The binder covered a surface of the JAB domain-containing protein from a Thermoprotei archaeon that is formed by two helices and the loop between them. Aliphatic and aromatic side chains lie along this surface, with polar and charged residues among them. All structures and binding outcomes described here were computed by a predictive model, not measured.

Target sequence: MSKYRSSEIKVKVLEVARKLAKMPKDSEYAVVIFEDGYITPVMTQHFRARAIVPLRSHKHGFTVAIAHTHPLPRTTPSLADLRALFAMAIHNTPVYLATVYRGKDEITITLYTATRRIDPAEIRSILQDAYVYEVLHVYRGSRISEKQVREQHIALQKYGIKIERYRIKPGH

Starting minibinder, 68 residues: MKKMSPKEIADRIVKALDEVKADGSPKNKEKLREVLEDGRDNLNASGKDTPVMRFLKHFIKKQLKKLQ

The predicted pose of the binder on its target:
């Protein structure tokens, strides 16, 4: 039985995210990767803004990566994304969450990495801030400037959350 | 003046915005103005300047401008 390193899991979750980007746009999809390297079949999602996926397998251990499609691009992680990332980080670090936005002109993959376990007080603070962004951005279409995005990313990095974005042109 | 977190301010604003969307009466618009002004005043009095607070102040400013 092969053991997977964290860097191998990162490569695999990005490969899966690219596969999800090519799937029919009439549905939303998710895949998880467990700590033993097992990759699930594609799961069709019934809730468009949430990844509802297993965080543990009796056979395969704990989930260490999630890839899922997202109906809207995001410059900040959603509450659901953060909760899933924190839940994975209880048992393993680093852990990965990849979101896939399938835009008309561009495919965007956003990779969130929890590089360490995050203590409960920090989690509450992060989730409260994310809530404000989510309700005002989503509800009111309020745009976040590139400066504000950089400030958010720097703030999240202080808690051990790395954010990477990959832009892919359609037709590859 | 009672202190409110950014989350509490955002919740009150969203509720007032939803009420105006459902019924755009002058009464509901004045209520929204009061909620926005209270939120702005609370953020200014806090003595803190976090990224989320700056975002929220900017949002409030834009919404108050729309009510003029």
């Amino acid at each position: 039985m092969s053991k997977y390193r964290s860097s191998e899991i990162k490569v695999k979750v990005l490969e899966v995210a690219r596969k999800l980007a090519k799937m029919p746009k009439d549905s939303e999809y998710a895949v998880v990767i467990f700590e033993d390297g097992y990759i699930t079949p594609v799961m069709t999602q019934h809730f468009r803004a949430r990844a509802i996926v297993p965080l543990r397998s009796h056979k395969h251990g704990f989930t260490v990566a999630i890839a899922h499609t997202h109906p809207l691009p995001r410059t900040t992680p959603s509450l659901a994304d953060l909760r899933a990332l924190f839940a994975m980080a209880i048992h393993n670090t680093p852990v990965y969450l990849a979101t896939v936005y399938r835009g008309k002109d561009e495919i965007t993959i956003t990779l969130y990495t929890a590089t360490r376990r995050i203590d409960p007080a920090e989690i509450r603070s992060i989730l409260q801030d994310a809530y404000v962004y989510e309700v005002l951005h989503v509800y009111r279409g309020s745009r976040i400037s590139e400066k504000q995005v950089r400030e958010q990313h720097i703030a999240l990095q202080k808690y051990g959350i790395k954010i990477e974005r990959y832009r892919i042109k359609p037709g590859h | 003046m009672k202190k409110m977190s950014p989350k509490e301010i955002a919740d009150r604003i969203v509720k007032a915005l939803d009420e105006v969307k459902a019924d755009g009466s002058p009464k509901n618009k004045e209520k929204l103005r009061e909620v926005l002004e209270d939120g702005r005043d609370n953020l200014n009095a806090s003595g803190k300047d976090t990224p989320v607070m700056r975002f929220l102040k900017h949002f409030i400013k834009k919404q108050l401008k729309k009510l003029q």

On helix 1 of the starting binder, Lys7 and Asp11 met target Tyr131, Ala10 and Val14 lay against target Val132 and Val135, and Leu17 and Asp18 reached target Tyr139. On helix 3, Val52, Phe55 and Phe59 covered the region around target Tyr133 and Leu136, while Pro51 and Arg54 met target Glu151. This design served as the first lead.

The first design combined I13P, L17I and R54M and ranked far worse than the start. Binder Met54 could not keep the arginine's salt bridge to target Glu151, and binder positions 17 and 18 lost their hold on target Tyr139. Position 13 had no stable contact with the target, but proline lacks a backbone amide hydrogen and may have distorted helix 1. The individual effects could not be separated.

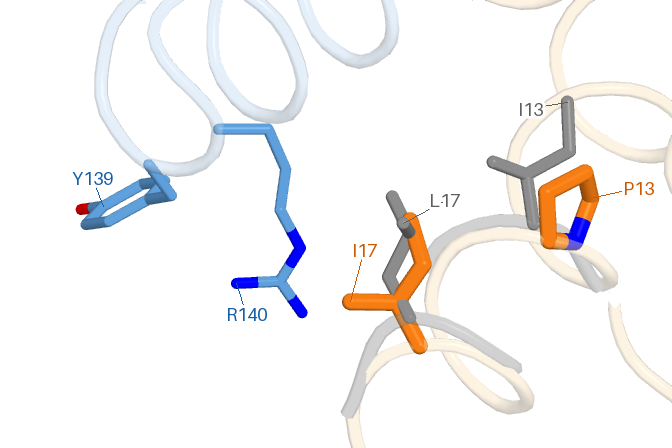
L17I and I13P near target Tyr139 and Arg140, with old side chains in gray, new ones in orange and target residues in blue. Each close-up shows one of several predicted models, with close polar atoms joined by dashes; only those that persist from model to model count as bonds in the text.

A10V, K21R and Q63K together ranked better, and this design became the current lead. Where binder Ala10 had touched only target Val132, Val10 also reached Val135 and Leu136. Fuller coverage of this hydrophobic patch is a plausible cause, although it was not isolated. Binder Arg21 sat near the like charge of target Arg140, Lys63 made no lasting contact, and the contacts of binder Val14, Leu17 and Asp18 with target Val135 and Tyr139 fell away.

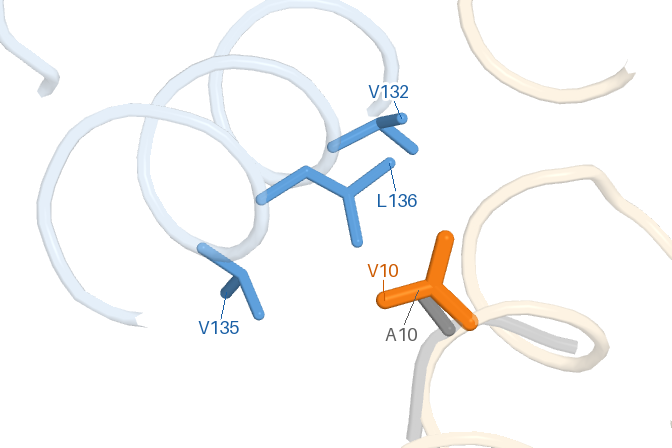
A10V with target Val132, Val135 and Leu136.

F59V alone was predicted to be helpful and was carried forward. Binder Val59 rested against target Leu136 and Ser142, just as the phenylalanine had, so the contacts did not explain the gain. The smaller side chain may have fitted more easily where the target helix gives way to the loop.

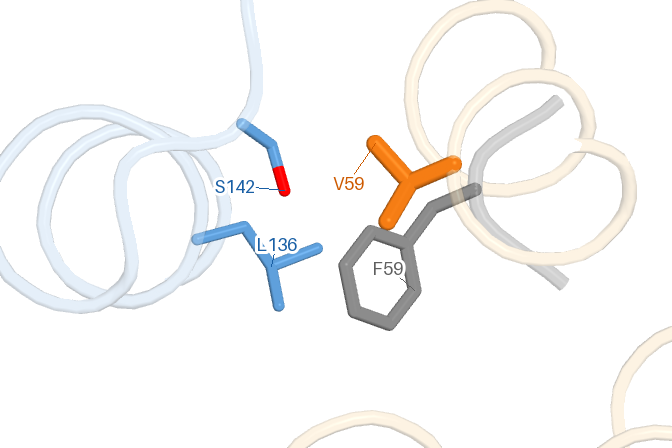
F59V beside target Leu136 and Ser142.

With E8Q, the design ranked about the same, and the current lead was retained. Neither glutamate nor glutamine at this helix 1 position engaged the target, which probably explains why removing the charge was predicted to be harmless.

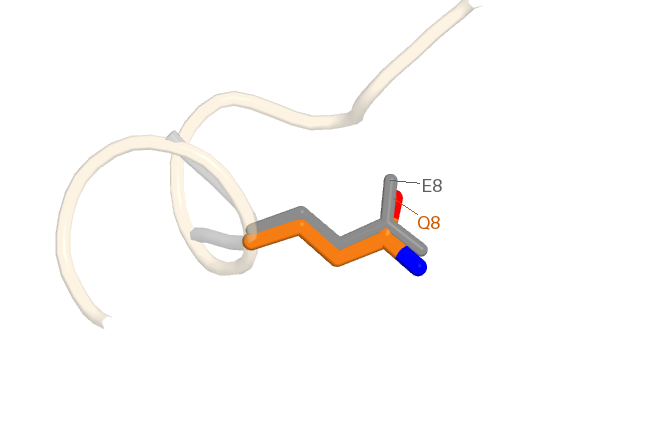
E8Q on the binder, with no target residue close enough to be drawn.

L56S ranked far worse. Binder Leu56 had only grazed target Leu136, and Ser56 grazed Val132 and Leu136, while binder Phe55 gained contact with target His137. These small changes did not account for so large a drop. The leucine may have supported the packing of helix 3 within the binder, a role poorly suited to a small polar residue.

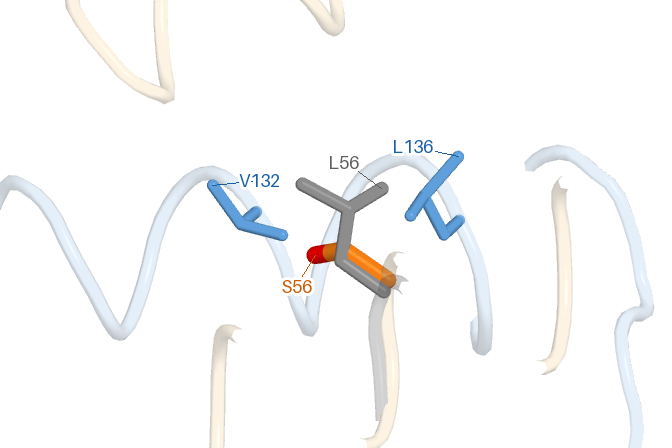
L56S near target Val132 and Leu136.

The combination of P6Q, K7E and V59I was predicted to be very harmful. The binder could not be placed reliably on the target, so its new contacts were unknown. In the current lead, binder Pro6 brushed target Val132, Lys7 lay against Tyr131, and Val59 met Leu136 and Ser142. Either the charge reversal at position 7 or the added bulk at 59 could have contributed, as could the loss of proline.

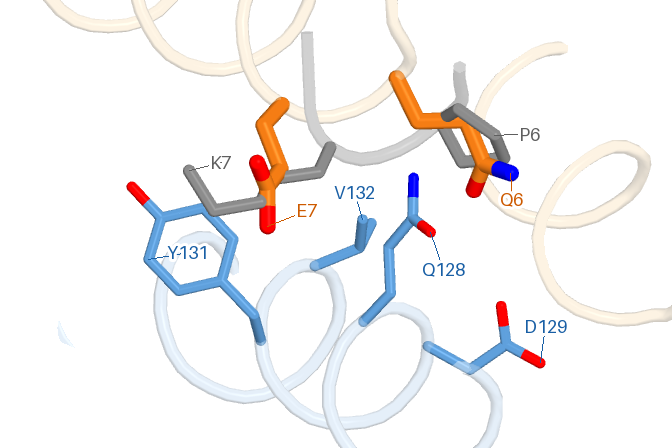
K7E and P6Q with target Gln128, Asp129, Tyr131 and Val132.

Pairing K7E with L56M also ranked far worse, again without a dependable binding arrangement. Lysine can lay its long chain and positive charge against an aromatic ring such as target Tyr131, whereas glutamate is shorter and negative. The recurrence cast suspicion on K7E, but binder Leu56 had already proved sensitive, so methionine there may have been responsible as well.

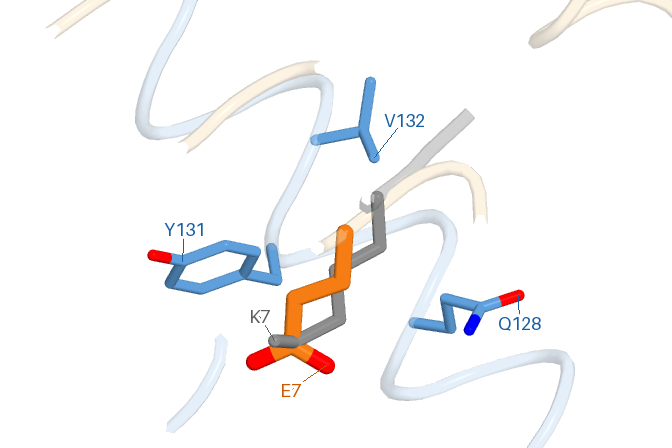
K7E near target Gln128, Tyr131 and Val132.

A design carrying V14I, V52L and F55Y ranked far below the current lead, and its position on the target was uncertain. Binder Val52 had sat against target Asp129, Val132 and Tyr133, and Phe55 against Tyr133, Leu136 and Ile144, while Val14 made only glancing contacts. Each substitution enlarged a side chain, and tyrosine added a hydroxyl in largely nonpolar surroundings, so crowding was a reasonable inference.

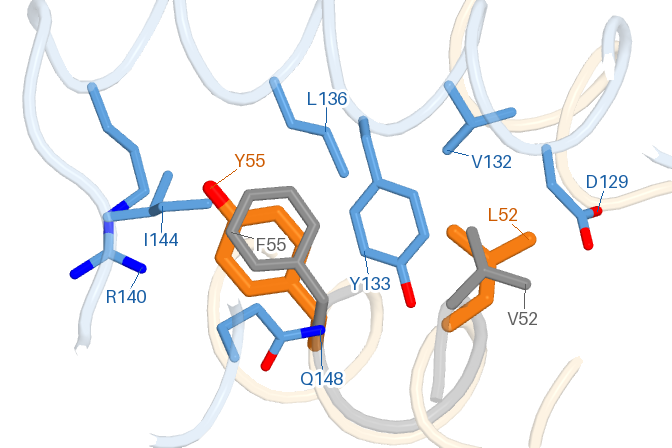
F55Y and V52L among target residues including Asp129, Val132, Tyr133, Leu136 and Ile144.

On its own, L56I was predicted to be strongly harmful. Binder Ile56 settled against target Val132 in place of leucine's light touch on Leu136, and binder Phe55 again reached target His137, so lost contact was not an evident cause. Since both serine and isoleucine fared badly, the position appeared to need leucine's shape or its greater tendency to form a helix, beyond hydrophobicity alone.

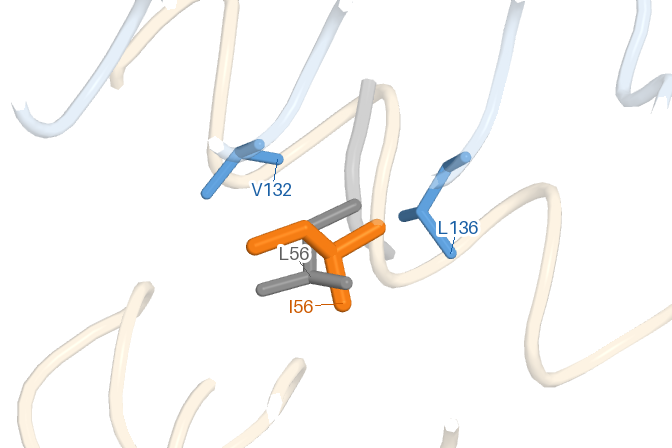
L56I beside target Val132 and Leu136.

K63R ranked worse. The charge was preserved, and a faint contact from this binder position merely shifted from target Ser142 to Arg140. Bringing two arginines together may have been unfavorable, although such marginal contacts offered little evidence.

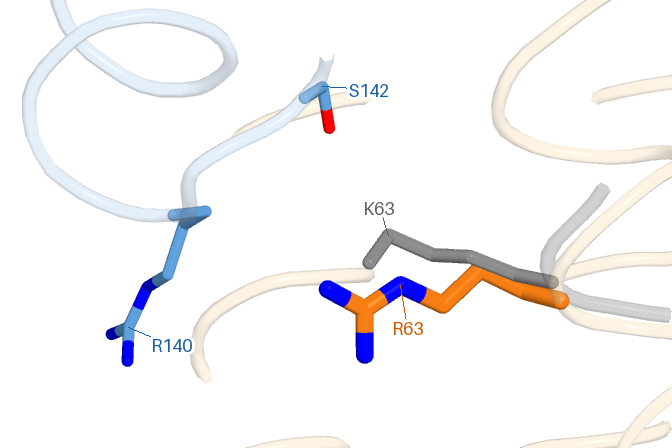
K63R with target Arg140 and Ser142.

Introducing R54K, F55Q and V59F gave a design that ranked far worse. Binder Lys54 did not maintain the salt bridge to target Glu151. Gln55 still met target Tyr133 and reached Gln148, but left the hydrophobic Leu136 and Ile144 that the phenyl ring had covered. Phe59 lay against target Leu136 and Tyr139, undoing an earlier helpful substitution, and binder Val10 lost Leu136. Both charge pairing and nonpolar packing therefore seemed to have suffered.

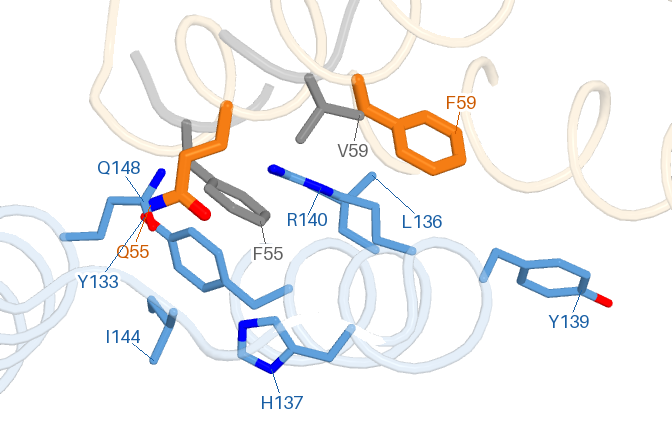
F55Q and V59F among target residues including Tyr133, Leu136, Tyr139, Ile144 and Gln148.

V52T was predicted to be very harmful. Threonine is close to valine in size but replaces a methyl group with a hydroxyl. Binder Thr52 hydrogen-bonded to target Asp129 and stayed against Asp129 and Val132, yet lost both the packing and the backbone hydrogen bond with Tyr133, which bonded to the backbone of binder Pro51 instead. The new polar contacts apparently did not compensate for valine's nonpolar fit.

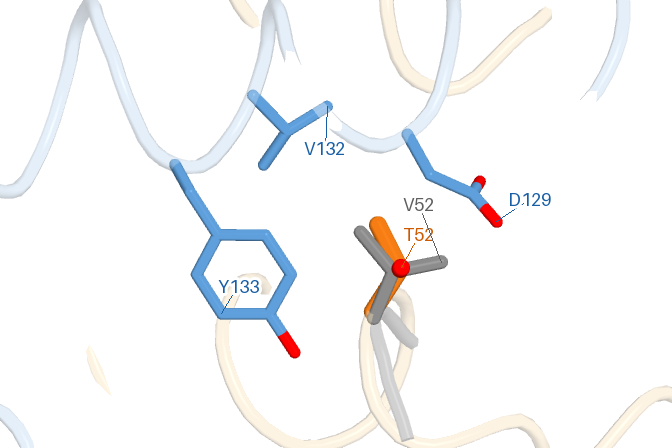
V52T with target Asp129, Val132 and Tyr133.

The design with P6S, R54Q and F55L ranked far worse and yielded no trustworthy complex. Neutral Gln54 could not have reproduced the binder's salt bridge to target Glu151, and Leu55 lacked the broad ring that had spanned target Tyr133, Leu136 and Ile144. These seemed likelier causes than the change at binder Pro6, which had only skimmed target Val132, but none was tested alone.

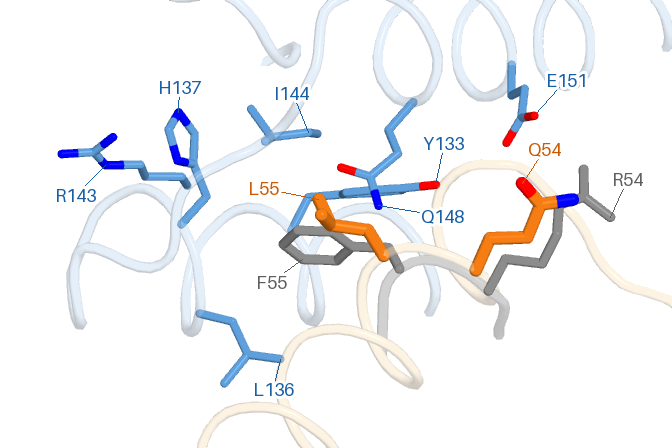
F55L and R54Q, laid onto the earlier design's pose, near target Tyr133, Leu136, Ile144 and Glu151.

P6K together with L17D ranked better, and both entered the current lead. In place of proline's slight contact with target Val132, binder Lys6 formed a salt bridge with Asp129 and both packed against and hydrogen-bonded to Gln128. Binder Asp17 formed a salt bridge with target Arg140, which leucine had scarcely reached, and binder Phe55 gained contact with target Val132. Matching the charges at either end of the target helix probably helped, though neither substitution could be credited separately.

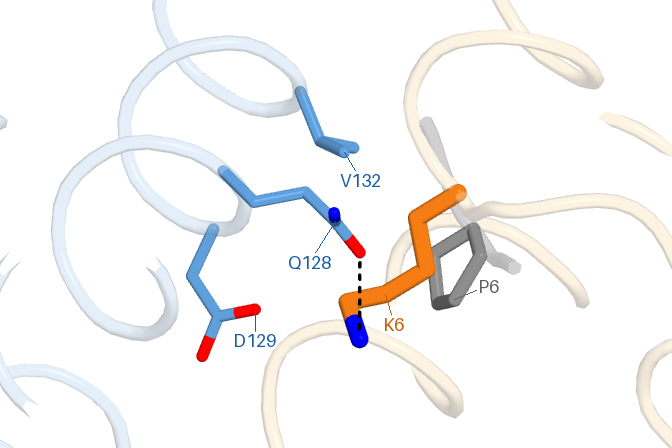
P6K near target Gln128, Asp129 and Val132.

K7Y and E19K were jointly predicted to be harmful. Binder Tyr7 kept the contact with target Tyr131 and extended to Gln128, but binder Lys6 lost its interactions with Gln128, and Asp11 lost its hydrogen bond to Tyr131. The ring may have displaced its neighbors. Binder position 19 stayed clear of the target with either charge.

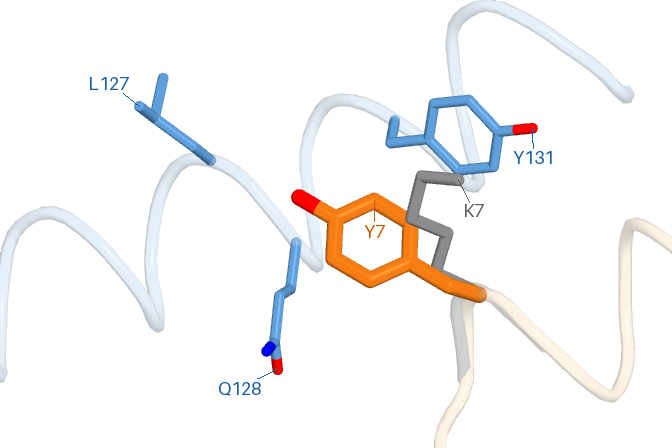
K7Y with target Leu127, Gln128 and Tyr131.

A related design, with K7Y, D11L and E19K, likewise ranked worse than the current lead. Binder Tyr7 lay against target Tyr131, but Leu11 hardly reached that ring and could not supply aspartate's hydrogen bond. Lys19 again made no stable contact. A more hydrophobic binder surface thus seemed a poor exchange for the charged pair beside this tyrosine.

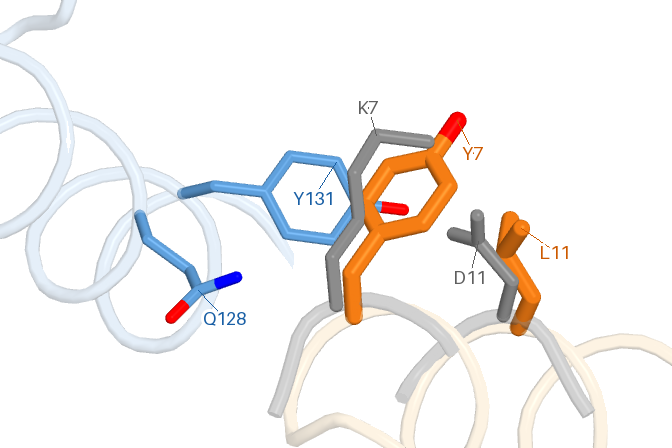
K7Y and D11L beside target Gln128 and Tyr131.

Combining K7Y with G24A and E30A ranked worse as well. Binder Tyr7 contacted target Gln128 and Tyr131 and hydrogen-bonded to the Gln128 backbone, while binder Lys6 gained target Val132 and Val59 lost Ser142. Binder positions 24, in a loop, and 30, in helix 2, did not engage the target, and the contacts gave no clear explanation. Every design containing Tyr7 ranked worse, which suggested a preference for lysine, although tyrosine was never introduced alone.

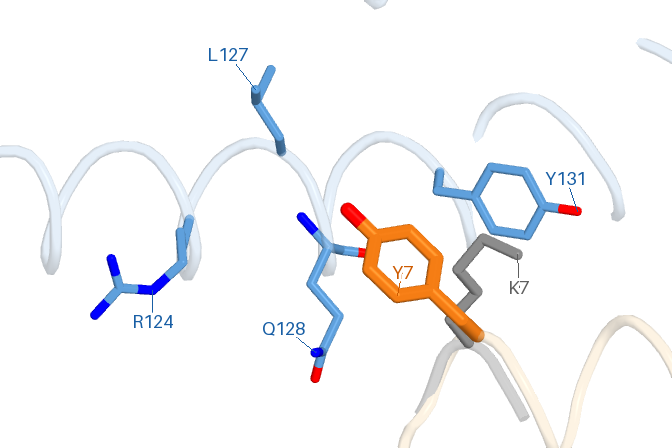
K7Y near target Arg124, Leu127, Gln128 and Tyr131.

The set K6P, E8Q and V10F was predicted to be strongly harmful, leaving the binder's placement unresolved. Restoring Pro6 removed the side chain that had paired with target Gln128 and Asp129. Binder Val10 was by then surrounded by target Tyr131, Val132, Val135 and Leu136, where phenylalanine may have been too large. E8Q had been harmless earlier and was the least likely cause.

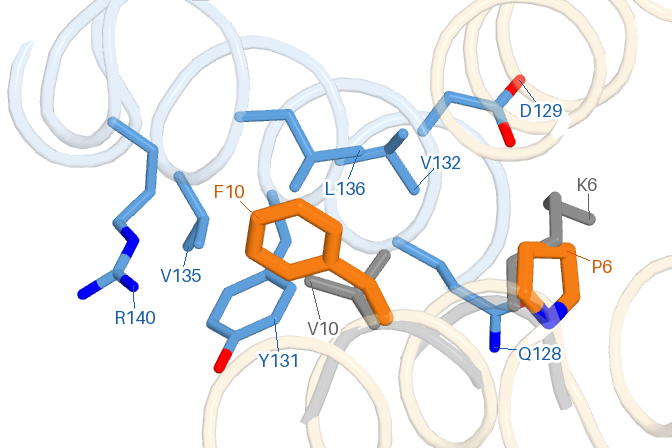
V10F and K6P, laid onto the earlier design's pose, near target Gln128, Asp129, Tyr131, Val132, Val135 and Leu136.

R21Y with F55Q ranked far worse, and no reliable interface emerged. Replacing binder Arg21 removed a positive charge near target Arg140, but any benefit was obscured. Binder Phe55 had contacted target Val132, Tyr133, Leu136, His137 and Ile144, a largely nonpolar site that polar glutamine would be expected to fill poorly.

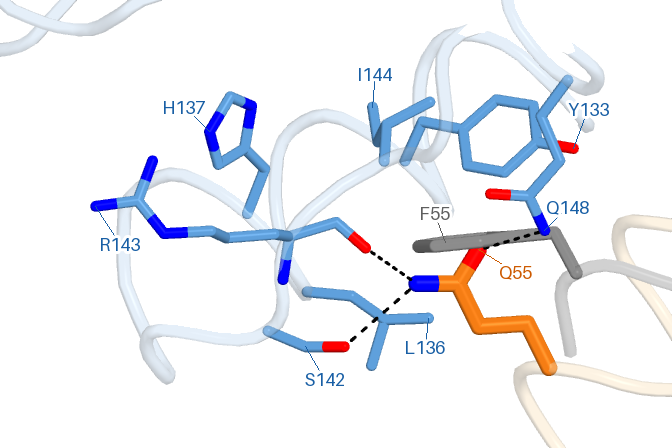
F55Q among target residues including Tyr133, Leu136, His137 and Ile144.

The best design overall was the one produced by P6K and L17D, which also retained A10V, K21R, F59V and Q63K. It ranked far better than the start, and its interface was predicted with confidence.

Final sequence: MKKMSKKEIVDRIVKADDEVRADGSPKNKEKLREVLEDGRDNLNASGKDTPVMRFLKHVIKKKLKKLQ

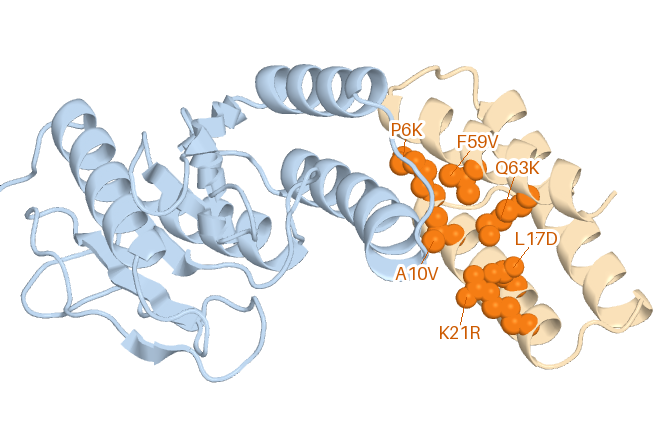
The whole final complex, with the target in pale blue, the binder in pale orange and side chains that differ from the start as orange spheres.

The predictions favored a closely fitted hydrophobic center over target Val132, Tyr133 and Leu136, supplied by binder Val10, Val52, Phe55, Leu56 and Val59. Single substitutions supported valine over threonine at 52, leucine over serine or isoleucine at 56, and valine over phenylalanine at 59. Support for a compact side chain at 10 and phenylalanine at 55 came only from combined substitutions.

Around that center, the predictions favored complementary polar residues: binder Lys6 at target Gln128 and Asp129, Lys7 and Asp11 at target Tyr131, Asp17 and Asp18 at target Arg140, and Arg54 at target Glu151. These preferences rested on modelled contacts and grouped substitutions, whereas lysine outranked arginine at binder position 63 in a direct comparison. The changes to avoid, on these predictions, were polar or bulkier side chains in the hydrophobic center, proline in the middle of helix 1, and replacement of binder Lys7, Arg54 or Leu56, even where the new side chain offered an additional contact.